# Exploring side-chain replacements in an antibody against SRP19

The target was the 19 kDa protein of the signal recognition particle (SRP19) from *Aeropyrum*. Its site centred on two loops, one with an exposed backbone and both bearing acidic side chains, flanked by helices and a strand.

Target sequence: MVFLREKEGPSGGSGRRIILWPAYFDSTLPRRLGRRVPRDMGVPSPKPEDVAEAARRAGFEAVVEESSYPRLWWRVRRRIVVLAPEDVSKTDIIKAVATELRKIAAARRKRS

Starting antibody Fv: VH: EVQLVQSGAELKKPGESLKISCKASGYSFTSSTIVWVRQMPGEGLEWMGSIYPRKSAPRYSLSFEGRVTFSVDKSTTTAYLQWSSLKVSDSAIYYCARKDVKDYFKNYFDPWGQGTLVTVSS VL: DIVMTQSPSSLSASVGDRVTITCRASQSYTYLYNWYQQKPGKAPKVLIYAADTLQSGIPSRFSGSGSGSHFTLTISSLQPEDFATYYCQEFNYSTPQTFGQGTKVEIK

A model of the two together, with the target as the first chain:
């Protein structure tokens, strides 16, 4: 697992914490249950670790975090914390992560 | 055409202030980050930091925090690098460069300005 | 911060030689490694991004490879216009950028 570094690297503006849920990318879920990408841009039942790895491939530091307070009875209780600068929107991060996540999923099918 | 055009060479004395400019054109100024890079004579590239024009949000490397100030003027699509009190050790070429934020995969600096030579001598 | 160490710091080579430059990061979690070429009096330009992707307009004799913290730039057959200084860079949205110290490629 990648540890989030403290923000005390370069001075000036600090990064912000962006929360990603695996459901955002889950092609098996309807949007009302948390999917935030089109189904053809998602993967079935993505693991939190793969979402974090996708974020790292997209150029971000990211870690998997266990949520203390699940609000829905959907099955995902772990989330990904991404450290992002002010010049990158959450929507752009979601798109980048979805792209890399599909590559990770495709590589697994070729191994099997 | 995407361009970054920097202000001309400067010859200064220690203790003087200086503000150099980087004029951007050919793209949406607020859709990219401007980075500043120092190159001392005969040496490599040093990332000084960046500024995100939409929020006027600078980030500085530890080596440059408190030593320089980044700013932007969105109406003229110009970024600025300034010193309040120059030292001889500030003699270098200073580049501005663009980092596009739309294509995460292309997170390199392109284009670069032509560089501004700053010479500080007694 | 991440320290990027290039090897060698300089080299002499002849036209037609294969040249390999390596770059090692002390720590990296992003995989976004770029290679730049700089000629005297000119701004740097990007050759390779994302470790192994050739930038548009760059000759195919340039290639990049590597994984984790160890990356290479290869020039398969050195040309007269390739005598320059080469820099690696790790790009990371979450932390400051770091350039390697450079590798000067000179004519033998």

Every structure and binding effect described here was computed, not measured. Antibody residues carry H: or L: for the heavy or light chain and are numbered sequentially along each chain; unprefixed residues belong to the target. Each variant was built from, and compared with, the parent sequence, meaning the best design up to that point.

## H:Y104S, L:T95D and L:P96N

H:Tyr104, in CDR-H3, lay against Ala58, Ala96, Thr99 and Glu100 and hydrogen-bonded to Glu100. In CDR-L3, L:Thr95 touched Arg5, while L:Pro96 had no steady contact.

With these replacements, the binder was predicted to bind less readily. No reliable pose emerged. Serine cannot cover the surface that tyrosine did, although any of the three changes could have been responsible.

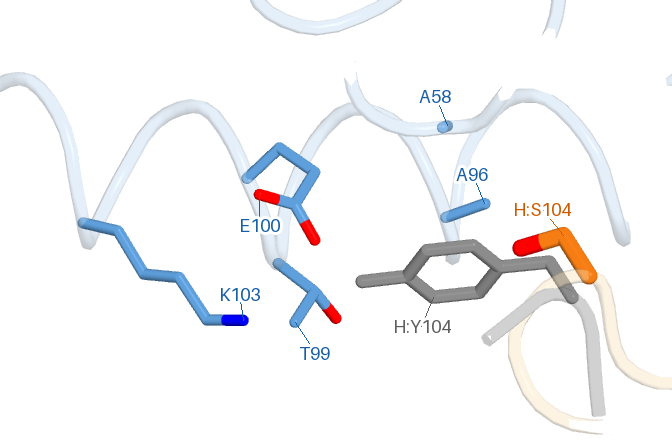
H:Y104S near Ala58, Ala96, Thr99 and Glu100, with the old side chain gray, the new one orange and target residues blue. Dashes in these pictures mark polar contacts in a single prediction; the discussion ignores those that don't recur across predictions.

## L:T30S

L:Thr30, in CDR-L1, rested on Gly59. Serine keeps its hydroxyl but lacks its methyl group.

The variant's predicted affinity decreased. Its placement was uncertain, so the methyl's value in this setting could only be inferred.

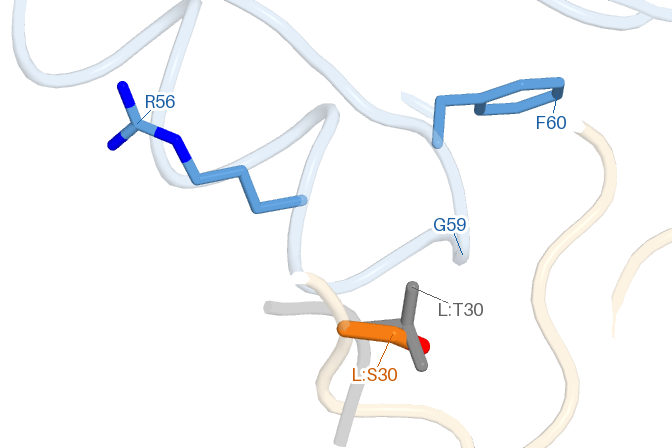
L:T30S beside Arg56, Gly59 and Phe60.

## H:T33Y, H:Y52L and L:Y31L

H:Thr33 in CDR-H1 hydrogen-bonded to Asp87, which H:Tyr52 in CDR-H2 also touched. L:Tyr31 lay against Glu53 and Arg57, hydrogen-bonding to the former.

This mutant was expected to bind less avidly than the parent sequence. It had no dependable pose, and disturbing both chains at once obscured the cause.

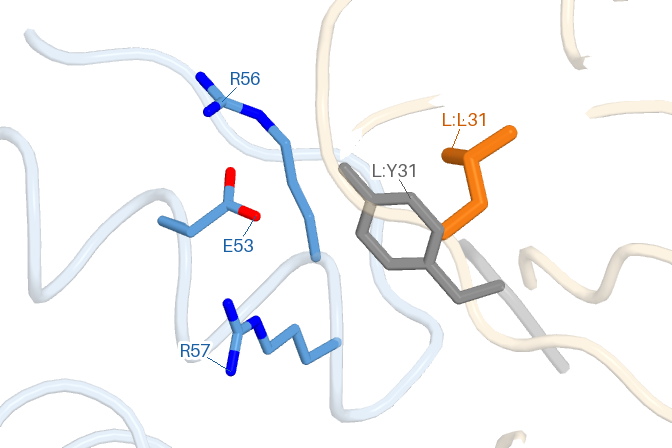
L:Y31L near Glu53, Arg56 and Arg57.

## L:L32I

L:Leu32 contacted Gly59. Isoleucine is equally large but branches closer to the backbone.

Carrying L:L32I, the binder formed a weaker predicted interaction. The complex was poorly defined; the shifted branch may have suited CDR-L1 less well.

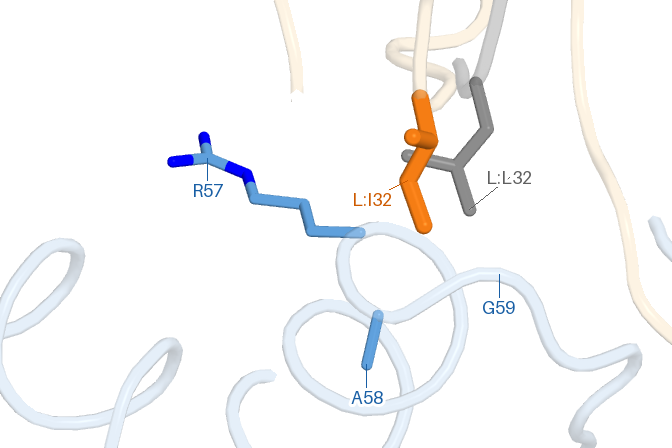
L:L32I beside Arg57, Ala58 and Gly59.

## L:Y31N

This replacement exchanged the ring that met Glu53 and Arg57 for a short amide.

Under L:Y31N, predicted affinity moved downward. The pose was unresolved, and presumably nothing in this variant compensated for the tyrosine's contacts.

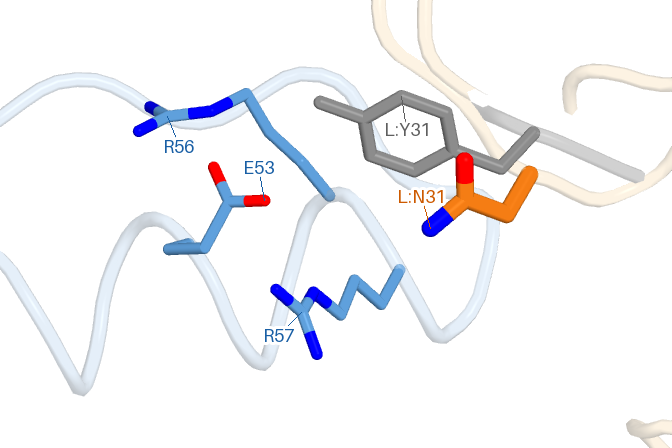
L:Y31N near Glu53, Arg56 and Arg57.

## H:Y52D, L:Y31F and L:Y93K

H:Tyr52 touched Asp87, and L:Tyr31 hydrogen-bonded to Glu53. L:Tyr93 formed a backbone-to-backbone hydrogen bond with Gly59 and nestled against Gly59, Phe60, Pro85 and Val88.

So altered, the binder was modelled as binding less readily, with no trustworthy pose. Aspartate near Asp87 and lysine on a hydrophobic patch were both plausible liabilities, and phenylalanine lacked the hydroxyl for Glu53.

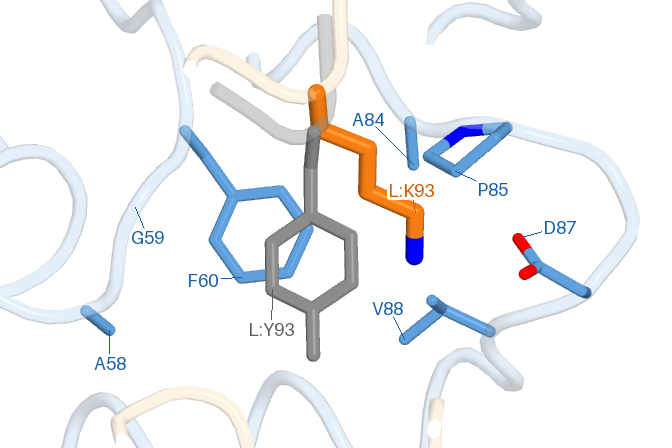
L:Y93K, laid onto the earlier design's pose, near Gly59, Phe60, Pro85 and Val88.

## H:Y104P

Proline replaced the tyrosine that spanned Ala58, Ala96, Thr99 and Glu100.

The variant's computed affinity decreased, and its position on the target was unclear. Like serine, proline probably could not bridge these helical residues, and it also constrains the backbone.

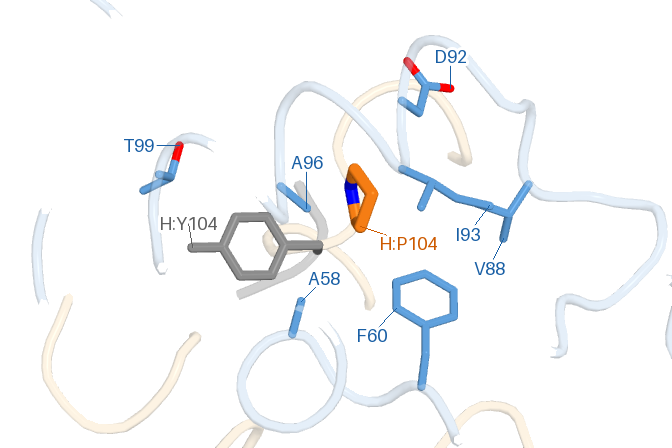
H:Y104P near Ala58, Ala96 and Thr99.

## H:Y52H, L:N92Y and L:S94Q

H:Tyr52 bordered Asp87, and L:Asn92 hydrogen-bonded to Glu61. L:Ser94 sat against Glu61 and Leu83, hydrogen-bonding to both backbones.

The mutant was predicted to bind less avidly than the parent sequence. No convincing arrangement was found. Glutamine may have been too long for serine's backbone bonds, but its effect was not isolated.

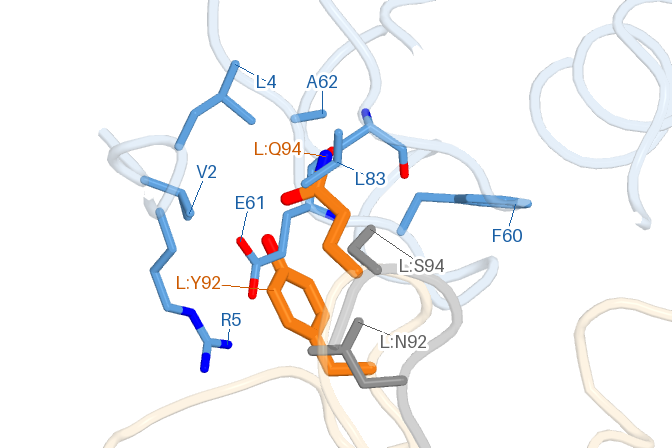
L:S94Q and L:N92Y, laid onto the earlier design's pose, near Phe60, Glu61 and Leu83.

## L:Y29R, L:T30Y and L:Y31F

These consecutive CDR-L1 residues touched Val2, Gly59 and the Glu53/Arg57 pair, respectively.

Carrying all three replacements, the binder made a weaker modelled interaction. Its pose remained doubtful. Crowding at L:30 or repulsion from nearby target arginines might have contributed.

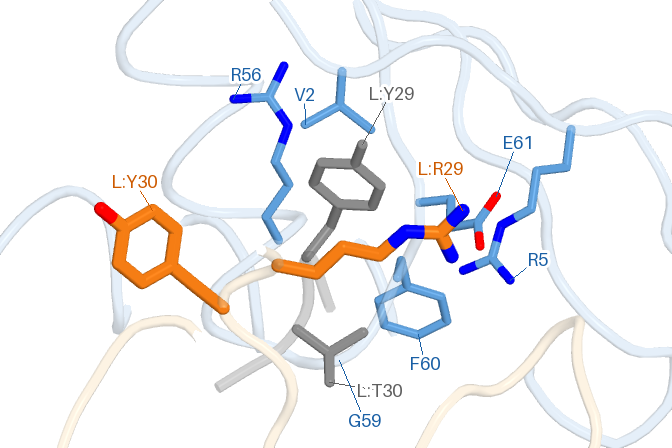
L:T30Y and L:Y29R, laid onto the earlier design's pose, near Val2, Arg5, Arg56 and Gly59.

## H:T33K

Lysine offered a positive charge where H:Thr33 hydrogen-bonded to Asp87.

Under H:T33K, computed affinity fell, and no pose could be trusted. The charge was complementary, but the side chain was probably too long for this position.

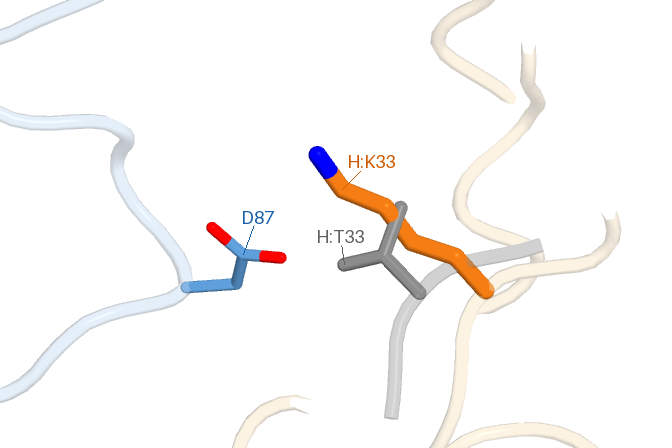
H:T33K beside Asp87.

## L:T30S, L:Y31N and L:T95R

L:Thr30 met Gly59, L:Tyr31 met Glu53 and Arg57, and L:Thr95 met Arg5.

With this combination, the binder was predicted to bind far more readily, and it became the parent sequence. L:Arg95 formed a salt bridge with Glu61, L:Ser30 touched Arg57, and L:Asn31 had no steady contact. L:Asn92 switched its hydrogen bond from Glu61 to the Gly59 backbone, and L:Tyr29 reached Arg56. Packing was lost between L:Leu32 and Gly59, and between H:Tyr104 and Glu100.

Both CDR-L1 replacements had fared worse alone, which made the salt bridge an attractive explanation. However, L:T95R was never tested separately, so the gain belonged to the combination.

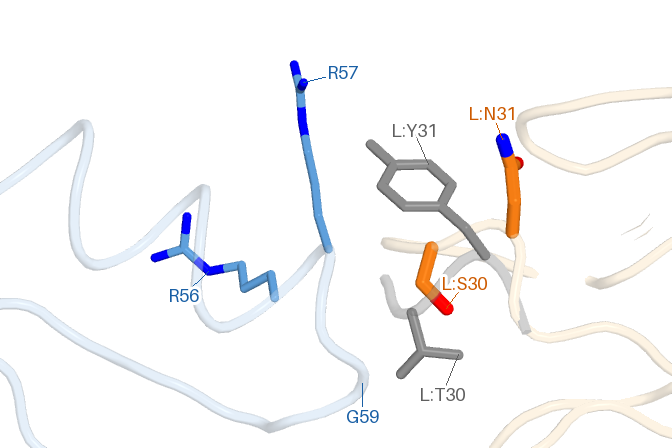
L:T30S and L:Y31N near Arg56, Arg57 and Gly59, with the old binder laid onto the new pose.

## H:K99R, L:S30G and L:R95P

H:Lys99 in CDR-H3 formed a salt bridge with Asp87, L:Ser30 touched Arg57, and L:Arg95 paired with Glu61.

The variant's predicted affinity decreased sharply, leaving no well-defined pose. Proline could not pair with Glu61, and glycine may have loosened CDR-L1, but their shares could not be separated.

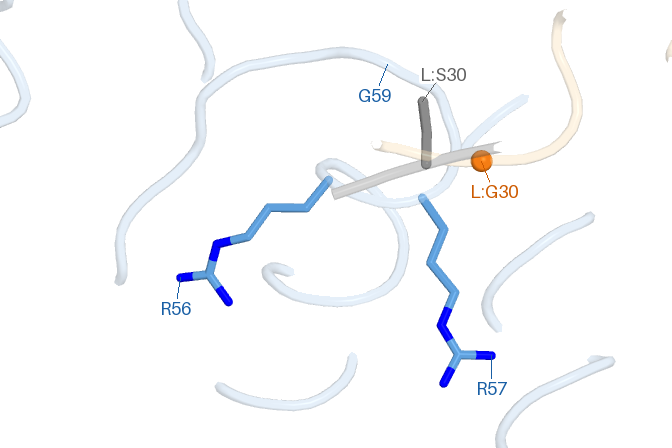
L:S30G near Arg56, Arg57 and Gly59.

## L:Y29L, L:Y93K and L:S94T

L:Tyr29 leaned on Arg56, and L:Tyr93 covered Gly59, Phe60, Pro85 and Val88. L:Ser94 touched Phe60 and bonded to the backbones of Glu61 and Leu83.

This mutant was expected to bind far less avidly than the parent sequence. L:Leu29 made no steady contact, and L:Thr94 kept both bonds but lost Phe60. L:Lys93 retained the Gly59 bond and added one to the Ala58 backbone, yet no longer reached Pro85 or Val88. Hydrogen bonds apparently could not offset the lost packing.

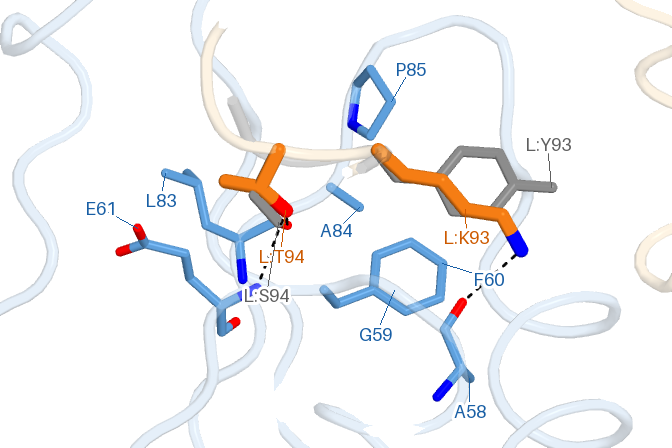
L:S94T and L:Y93K near Gly59, Phe60, Glu61, Leu83 and Pro85.

## H:R54G, H:K99R and L:S30T

H:Arg54 had no steady target contact, H:Lys99 paired with Asp87, and L:Ser30 rested on Arg57.

Carrying these replacements, the binder formed a predicted interaction that roughly matched that of the parent sequence, which was retained. H:Arg99 and L:Thr30 kept the same partners, H:Gly54 stayed out of contact, and H:Tyr104 regained its packing against Glu100. The changes could have been individually neutral or could have cancelled out.

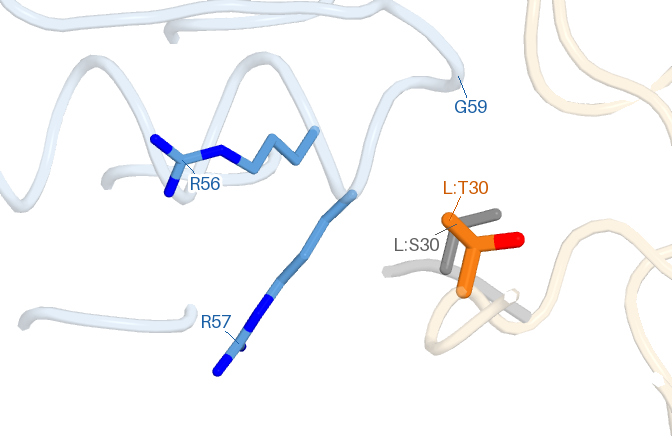
L:S30T near Arg56, Arg57 and Gly59.

## H:T33Y

Here tyrosine alone replaced the threonine that hydrogen-bonded to Asp87.

Under H:T33Y, predicted affinity moved steeply downward. Tyrosine bonded to Asp87 and lay against it, but the pose shifted. H:Tyr52 and H:Ala57 lost Glu86, and H:Arg59 lost Pro85, while L:Asn31 gained contact and a backbone hydrogen bond with Arg57. The bulky ring probably displaced CDR-H2, consistent with the result for lysine here.

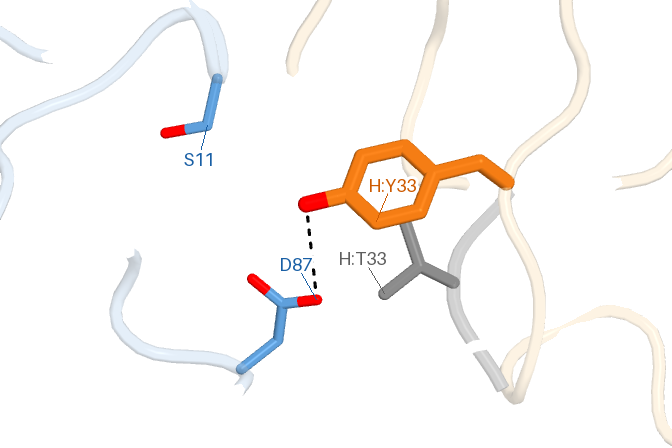
H:T33Y near Ser11 and Asp87.

## H:K99R

This replacement changed only the lysine that formed a salt bridge with Asp87.

With H:K99R, the binder was predicted to bind more readily, and the replacement was kept. Arginine preserved the bridge, and H:Tyr104 again packed against Glu100. The broad guanidinium group may have engaged the carboxylate better and settled CDR-H3. Its benefit had apparently been masked by the accompanying replacements in earlier variants.

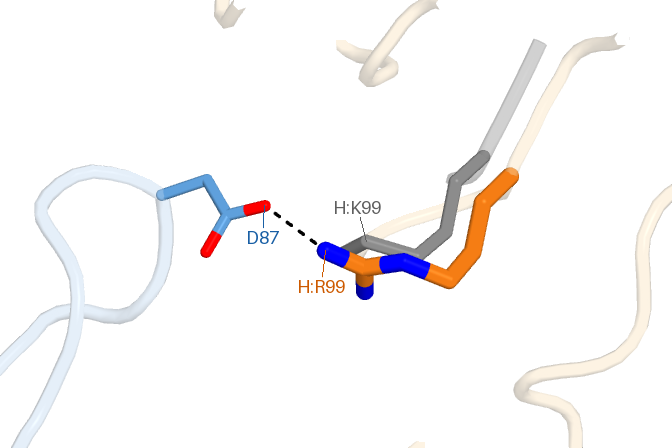
H:K99R beside Asp87.

## The resulting design

The best design carried H:K99R, L:T30S, L:Y31N and L:T95R. It was predicted to bind far better than the starting antibody, with a confidently modelled interface.

Final sequence: VH: EVQLVQSGAELKKPGESLKISCKASGYSFTSSTIVWVRQMPGEGLEWMGSIYPRKSAPRYSLSFEGRVTFSVDKSTTTAYLQWSSLKVSDSAIYYCARRDVKDYFKNYFDPWGQGTLVTVSS VL: DIVMTQSPSSLSASVGDRVTITCRASQSYSNLYNWYQQKPGKAPKVLIYAADTLQSGIPSRFSGSGSGSHFTLTISSLQPEDFATYYCQEFNYSRPQTFGQGTKVEIK

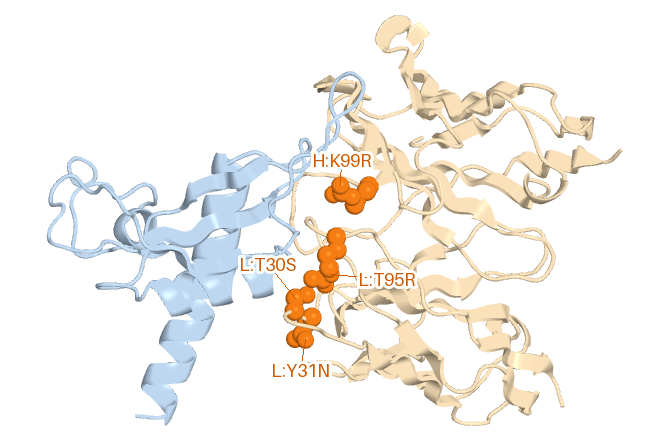
The whole final complex, with the target pale blue, the binder pale orange and side chains that differ from the start as orange spheres.

## What this target wants from a binder

The predictions favored positive partners for the acidic loops: arginine at H:99 for Asp87, arginine at L:95 for Glu61, and the original H:Lys55 for Glu86. Beside Asp87, they favored a small hydrogen-bonding threonine at H:33, with H:Tyr52 and H:Val101 packed nearby.

Tyrosines covered the less polar surfaces, L:Tyr93 on Phe60, Pro85 and Val88, and H:Tyr104 on Ala58 and Ala96. Compact polar residues, L:Asn92 and L:Ser94, bonded to the exposed backbone. In CDR-L1, L:Tyr29 and a small residue at L:30 met Arg56 and Arg57, though the serine and asparagine at L:30 and L:31 were favored only alongside L:Arg95.

The predictions argued against bulk at H:33, against removing the ring at H:104 and, less directly, against giving up L:Tyr93 or L:Arg95. A complementary charge or an extra contact appeared useful only when the surrounding fit survived.